Q: The target is a bacterial NUDIX hydrolase: MQNPKQTFTYDFPRPMVTVDVALFTHKDSQWHVLLIERKNEPFKYHWALPGGFIDMEETLEQSALRELKEETGIHDVGIEPFWTYGDPGRDPRGRVITVLFIGRIDWEHAEAETRAGDDAANARWYPVSKLPVLAFDHQEIIDHLLSEFPYTEDHL

The starting design is a 64-residue minibinder: SEEEIERALEILLRFLRILLKNVGGDDEKRDKLEILIMDVSFMYFRVRRRRWQARERDRRWRRR

Predicted starting complex, target first:
């Protein structure tokens, strides 16, 4: 059994830290990104990149891989840090800094493993060209990522 | 050097995109080429990030 939730008091304000994963697969001659449907407020039932708060005992990569597996079932995948987003107001829960990880898997791997986990209402691969309305600043994050990798526009 | 690697990856990406535009109707080759372009793009970004980090270490040293 877990201990009751602790509280912590600090001399100075502390930001919260999350990780998020933009994981891509190529399917039906299009790039898709993995999204989850949120179960809880804020943005309940909106789609978002898989992710969550870091664990104090994990590296950022460990937290990203754990959240990815817990929410979507995807495991045995390589990811690497891409960018950090931490502007005030990007997250309504408070001052939240997120580290975005990126990766790619084959569709066969994606198809075999993708399932919604206990922390998500659904997990689904969306064509990058037809994204749903996204939670938080995740649309801006994906737009930024695509601007660094303009992989789709020249061949559509 | 990391600079030479970055330039080589940039040139490679340019050539791969030209190949992609000229692949015609062969869907299998197109899909493989798109995947290769993504993988090379990750390598290109990784090299650029390492070079940016190296420049930041130099700047901090010079600000002493």
């Amino acid at each position: 059994m877990q201990n009751p939730k602790q509280t912590f008091t600090y001399d100075f304000p502390r930001p919260m830290v999350t990780v998020d994963v933009a994981l891509f697969t190529h399917k039906d001659s299009q790039w898709h990104v993995l999204l989850i449907e949120r179960k809880n407020e804020p943005f309940k039932y909106h789609w978002a990149l898989p992710g969550g708060f870091i664990d104090m005992e994990e590296t950022l990569e460990q937290s990203a891989l754990r959240e990815l597996k817990e929410e979507t079932g995807i495991h045995d995948v390589g990811i690497e840090p891409f960018w950090t987003y931490g502007d005030p107001g990007r997250d309504p829960r408070g001052r939240v800094i997120t580290v975005l990880f990126i990766g790619r898997i084959d569709w066969e791997h994606a198809e075999a493993e993708t399932r919604a986990g206990d922390d998500a209402a659904n997990a689904r691969w969306y064509p990058v060209s037809k994204l749903p309305v996204l939670a938080f600043d995740h649309q801006e994050i994906i737009d930024h990522l695509l601007s660094e990798f303009p992989y789709t526009e020249d061949h559509l | 050097s990391e600079e030479e690697i970055e330039r080589a990856l940039e040139i490679l990406l340019r050539f791969l995109r030209i190949l992609l535009k000229n692949v015609g109707g062969d869907d299998e080759k197109r899909d493989k080429l798109e995947i290769l372009i993504m993988d090379v793009s990750f390598m290109y970004f990784r090299v650029r990030r390492r070079r940016w980090q190296a420049r930041e270490r130099d700047r901090r040293w010079r600000r002493r």

Where do they meet?

A: Along the binder's second helix. Its Ile35, Met38, Phe42 and Phe45 cover a largely hydrophobic patch that includes target Trp31, Phe82, Ile102 and Phe149, with salt bridges to target Glu80, Arg104 and Glu148. All structures and binding effects here come from computation, not measurement.

Q: With the starting design as the reference, does Arg48 to Tyr plus Arg49 to Gln help or hurt?

A: It is predicted to hurt. Arg48 forms a salt bridge with target Glu148, while Arg49 pairs with target Glu80 and hydrogen-bonds to the backbone of target Pro81. Tyr48 finds no lasting partner, and Gln49 only grazes that proline. Losing the charge pairs probably explains the drop.

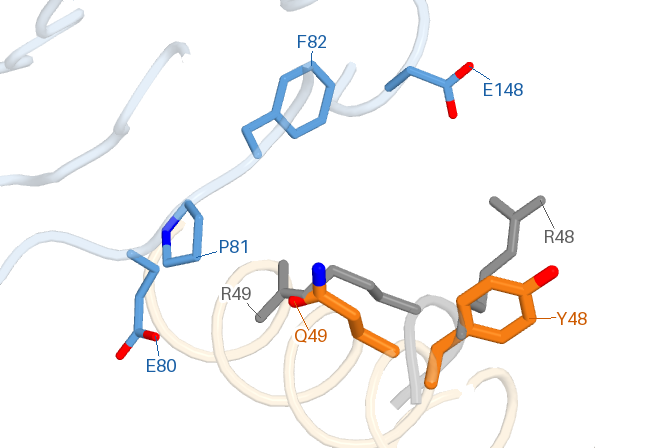
Arg48 to Tyr and Arg49 to Gln near target Glu80, Pro81 and Glu148, with old side chains gray, new ones orange and target residues blue. Throughout, dashed lines are the polar contacts of just the one model drawn; the text follows the consensus of the predictions, so the two can differ.

Q: How does Asp39 to Leu with Phe42 to Leu alter recognition of the target?

A: Predicted recognition worsens sharply, and the binder cannot be placed reliably. Leucine cannot replace Asp39's salt bridge to target Arg104, and it offers less surface than Phe42 lays against target Ile102, Gly103 and Phe149. Either loss could contribute.

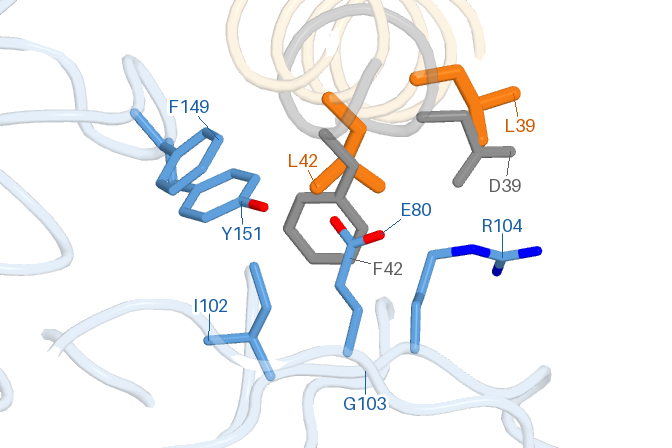
Asp39 to Leu and Phe42 to Leu near target Ile102, Arg104 and Phe149.

Q: Does the variant with Asp39 to Trp and Arg49 to Ile lose affinity?

A: Yes, predicted affinity falls steeply, with no dependable arrangement of the complex. Hydrophobic side chains replace charged partners of target Arg104 and Glu80, plausibly a poor match for those polar spots.

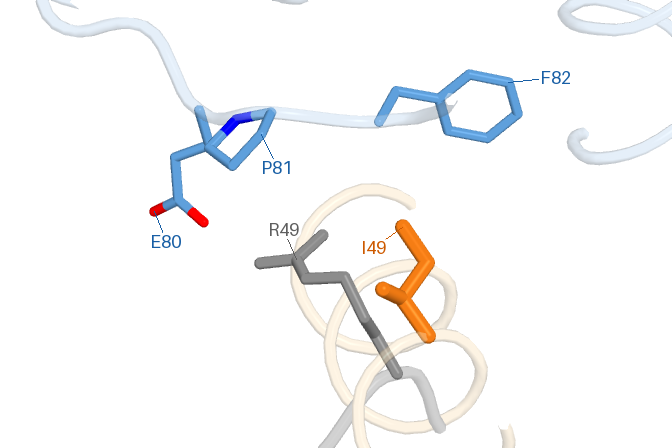
Arg49 to Ile beside target Glu80, Pro81 and Phe82.

Q: Tell me whether Met38 to Phe with Phe45 to Leu binds better or worse than the reference.

A: Better, by prediction, so this becomes the reference. Met38 rests on target Trp31 and Arg104; Phe38 keeps both and adds target Phe24, Gly103 and Phe149. Leu45 trades its predecessor's contacts with target Phe82, Trp83 and Phe149 for target Ile102. The binder shifts, bringing Ile37 and Ser41 against target Pro150. The new ring seems to suit its aromatic surroundings, though the gain belongs to the pair of mutations.

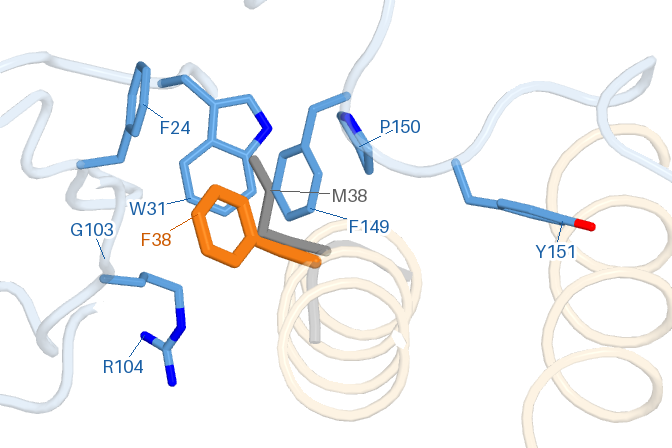
Met38 to Phe among target Phe24, Trp31, Arg104 and Phe149.

Q: Rate Glu34 to Arg with Phe42 to Leu: helps, hurts, or neutral?

A: Hurts, as modelled. Position 34 exchanges a hydrogen bond to target His26 for a salt bridge to target Glu153. Leu42 gains target Phe149 but lacks Phe42's reach to target Gly78, Ile79 and Glu80, and Ile37 and Ser41 leave target Pro150. The new contacts apparently do not repay the losses.

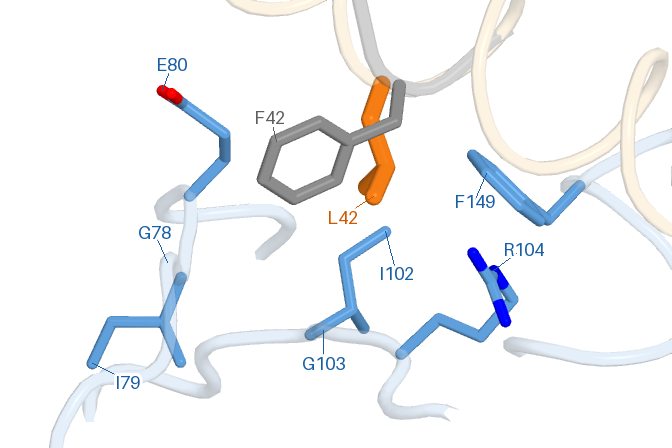
Phe42 to Leu near target Gly78, Ile79, Glu80 and Ile102.

Q: Does Phe38 to Arg plus Ser41 to Gln help or hurt?

A: It hurts predicted binding badly, leaving no trustworthy placement. Arginine would bring a charge among target Phe24, Trp31 and Phe149. Glutamine may also crowd the spot where the small Ser41 hydrogen-bonds to the backbone of target Tyr151.

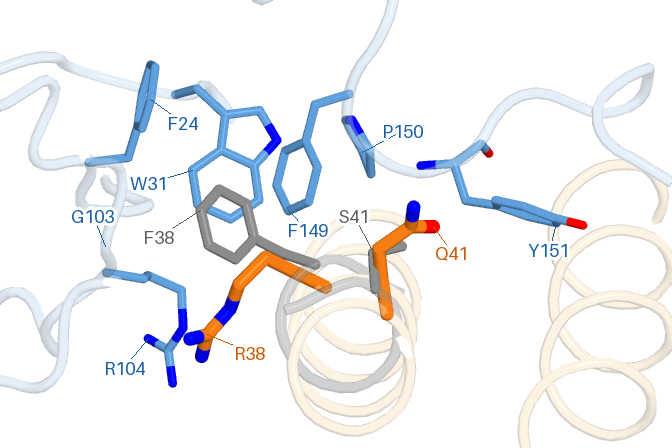
Phe38 to Arg and Ser41 to Gln, laid onto the reference pose, near target Phe24, Trp31, Phe149 and Tyr151.

Q: How does Phe38 to Met with Phe42 to Leu alter recognition?

A: Computed recognition is about unchanged, and the reference stays. Met38 keeps most of the ring's neighbours, including target Phe24, Trp31 and Phe149. Leu42 gives up target Gly78 through Glu80 but touches target Ile102, Gly103 and Phe149. Neither ring looks indispensable, which suggests that the earlier Leu42 variants suffer at least partly from their other mutations.

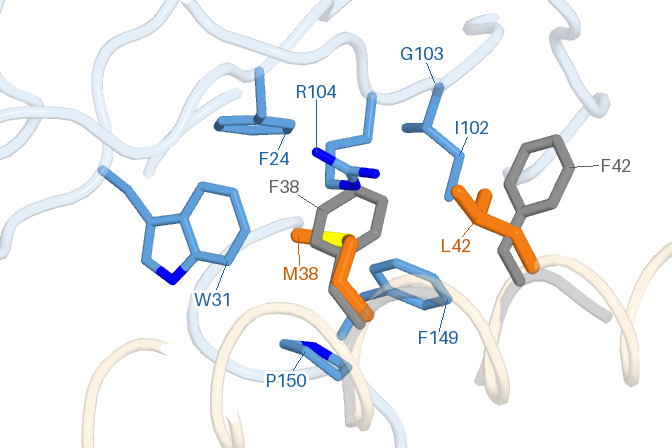
Phe38 to Met and Phe42 to Leu near target Phe24, Trp31, Ile102 and Phe149.

Q: Does the variant with Lys21 to Asn and Phe38 to Leu lose affinity?

A: Yes, a loss is predicted. Position 21 has no stable target contact either way. Leu38 picks up target Thr152 but loses target Phe24 and Gly103, and the binder shifts, breaking hydrogen bonds from Arg17 to target Pro150 and from Glu34 to target His26. Branched leucine may lack the reach of phenylalanine or methionine.

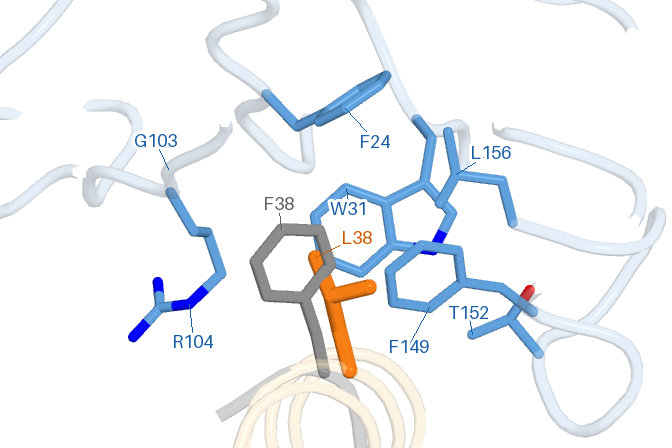
Phe38 to Leu near target Phe24, Trp31, Phe149 and Thr152.

Q: Tell me whether Ile35 to Ala with Arg46 to Glu binds better or worse than the reference.

A: Far worse in the prediction, with no convincing bound structure. Alanine removes most of the side chain lying against target His26 and Arg104. Glu46 puts a negative charge where arginine pairs with target Glu80, probably turning attraction into repulsion.

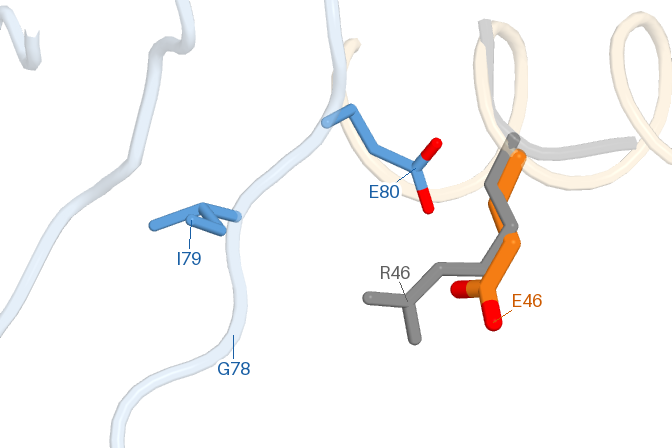
Arg46 to Glu, laid onto the reference pose, beside target Gly78, Ile79 and Glu80.

Q: Rate Arg14 to Tyr with Lys21 to Asn: helps, hurts, or neutral?

A: Hurts, by computation. Arg14, on the first helix, leans on target Leu156, whereas Tyr14 holds no lasting contact. Phe42 also loses target Gly78 and Gly103. Position 21 remains off the interface, so Tyr14 is the likelier cause, although Asn21 is never seen alone.

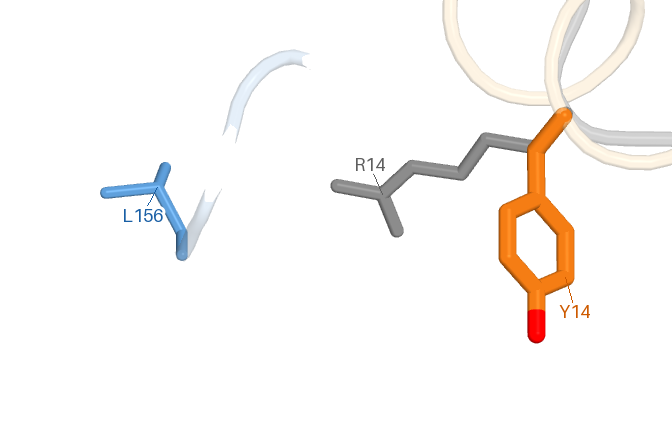
Arg14 to Tyr near target Leu156.

Q: Does Arg17 to Leu plus Phe38 to Asn help or hurt?

A: It is expected to hurt greatly, and the binder's position becomes uncertain. Leucine cannot reproduce Arg17's hydrogen bonds to the backbone of target Pro150 and Tyr151. Small, polar asparagine is probably also a poor filling for the aromatic pocket around Phe38.

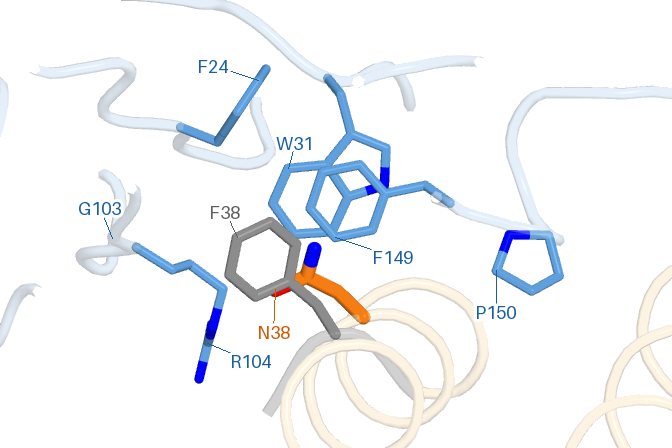
Phe38 to Asn near target Phe24, Trp31 and Phe149.

Q: How does Ile35 to Gln with Ser41 to Ile alter recognition?

A: Modelled recognition worsens. Gln35 stays against target His26, adds target Trp31 and hydrogen-bonds to target Arg104. Ile41 keeps target Phe149 but lacks serine's hydroxyl for bonding to target Tyr151. The binder moves, and Arg17 swaps its backbone partner, target Pro150, for target Glu148. Disturbing this loop's hydrogen bonds may be the cost.

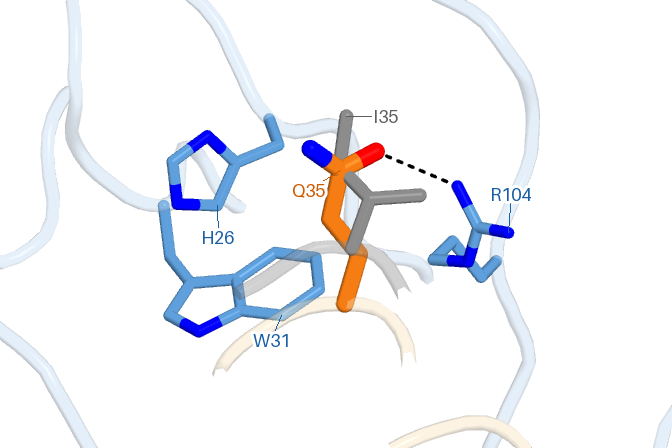
Ile35 to Gln beside target His26, Trp31 and Arg104.

Q: Does the variant with Glu34 to Ala and Phe42 to Val lose affinity?

A: Yes, computed affinity drops. Ala34 touches target His26 and Trp31 but loses the hydrogen bond to the histidine. As the binder shifts, Val42 meets target Glu80 and Phe149 but misses target Ile102, which phenylalanine and leucine both reach. Valine may be too short.

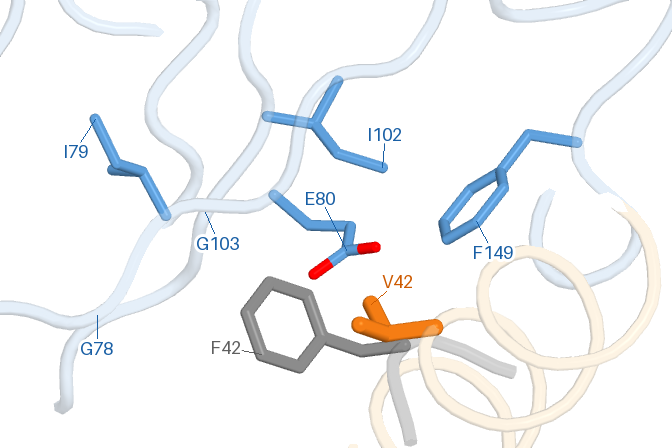
Phe42 to Val near target Glu80, Ile102 and Phe149.

Q: Tell me whether Glu10 to Met with Tyr44 to His binds better or worse than the reference.

A: Neither; predicted binding looks about equal, so the reference stays. Met10 lies against target Leu156 as glutamate does, and His44 takes over tyrosine's contact with target Tyr151. These positions seem to tolerate different chemistry when the packing is kept.

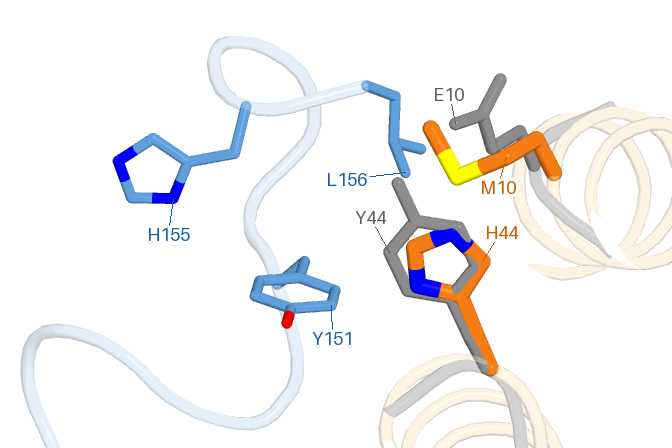
Glu10 to Met and Tyr44 to His near target Tyr151, His155 and Leu156.

Q: Rate Ile5 to Ala with Asp27 to Arg: helps, hurts, or neutral?

A: Helps, according to the prediction, and both mutations join the reference. Neither Ile5 nor Ala5 engages the target steadily, nor does Asp27, and Arg27 only brushes target Ser29. The contacts do not explain this gain.

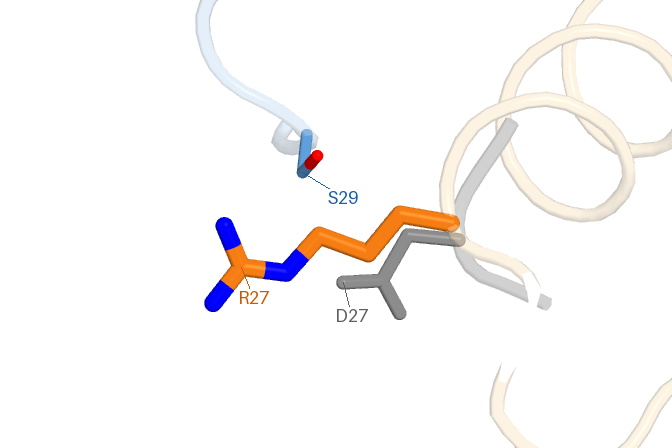
Asp27 to Arg near target Ser29.

Q: Does Arg17 to Lys plus Phe38 to Val help or hurt?

A: It hurts modelled binding severely. Lys17 keeps the charge but loses the backbone hydrogen bonds to target Pro150 and Tyr151, while Val38 falls short of target Phe24 and Gly103. Arg14's salt bridge to target Glu153 and Ser41's hydrogen bond to target Tyr151 also go. Charge and hydrophobicity alone seem insufficient without the shape and reach.

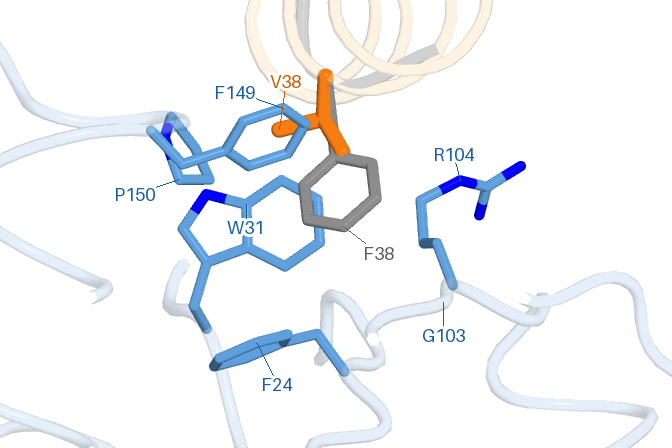
Phe38 to Val near target Phe24, Trp31, Gly103 and Phe149.

Q: How does Ile37 to Tyr with Arg49 to His alter recognition?

A: Recognition is predicted to worsen. Ile37 only skims target Pro150, while Tyr37 settles against it and target Thr152. But His49 loses the salt bridge to target Glu80, and the first helix loses contacts with target Glu153 and Leu156. These losses presumably outweigh the added packing.

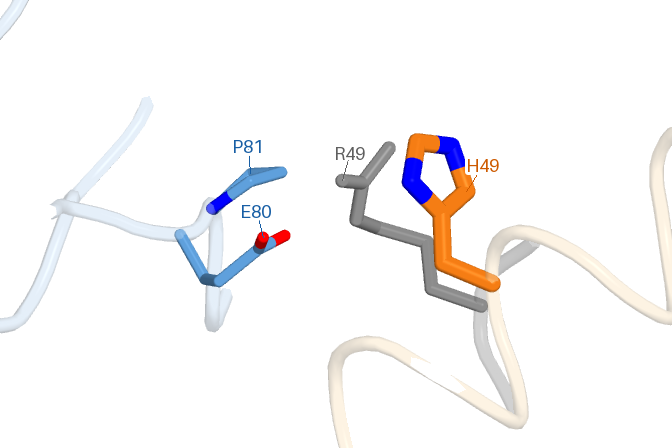
Arg49 to His beside target Glu80 and Pro81.

Q: Does the variant with Ser41 to Trp and Phe42 to Trp lose affinity?

A: Yes, expected affinity declines. Trp42 adds target Gly78 and Gly103 to phenylalanine's contacts, and Trp41 bonds to the backbone of target Glu148 instead of target Tyr151. Meanwhile Arg17 loses its bond to target Pro150, and Arg14 its bridge to target Glu153. The extra bulk may unsettle the first helix.

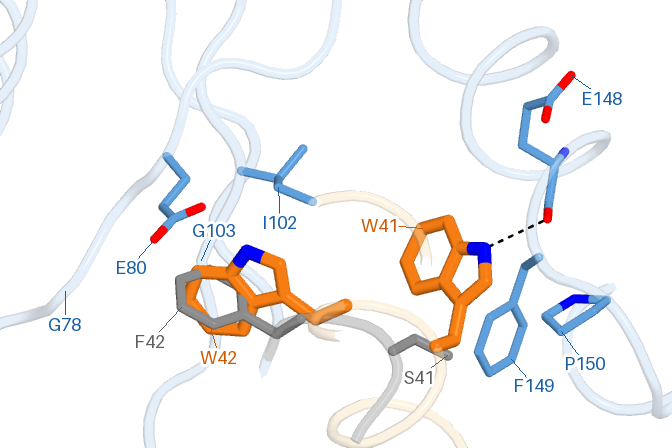
Ser41 to Trp and Phe42 to Trp near target Glu80, Ile102, Glu148 and Phe149.

Q: Which design comes out best overall?

A: The one carrying Ile5 to Ala, Asp27 to Arg, Met38 to Phe and Phe45 to Leu: SEEEAERALEILLRFLRILLKNVGGDREKRDKLEILIFDVSFMYLRVRRRRWQARERDRRWRRR

It is predicted to bind far better than the start, with a confidently modelled interface involving both helices.

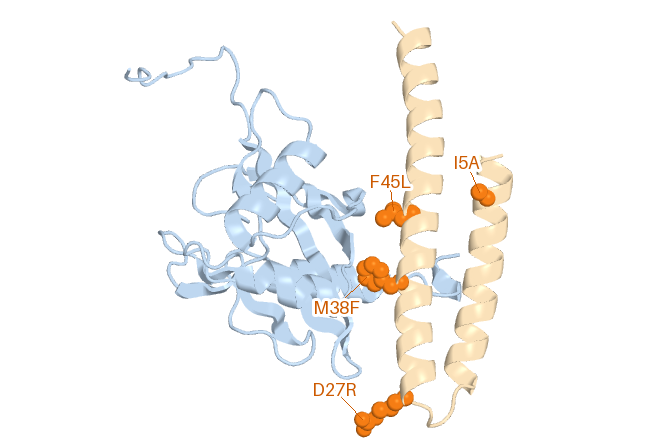
The whole final complex, with the target pale blue, the binder pale orange and the side chains that differ from the start as orange spheres.

Q: What does this target want from a binder?

A: The predictions favor a hydrophobic centre bordered by specific polar contacts, though the mutations come in pairs, so each position's role is inferred. At the centre, they favor Phe38 reaching target Phe24, Trp31 and Phe149, with Ile35 nearby and Phe42 and Leu45 over target Ile102. Met38 with Leu42 does about as well.

Along the target loop holding Pro150 and Tyr151, they favor Arg17 and a small Ser41 hydrogen-bonding to the backbone. Around the edge, they favor Glu34 facing target His26, Asp39 facing target Arg104, Arg14 near target Glu153, and Arg46 and Arg49 facing target Glu80. Positions 10 and 44 appear more forgiving.

They disfavor variants with shorter branched, polar or charged residues at 38, bulk at 41, valine or tryptophan at 42, or replacements for the interface arginines and acids. Extra packing is not expected to pay when it costs those hydrogen bonds and salt bridges.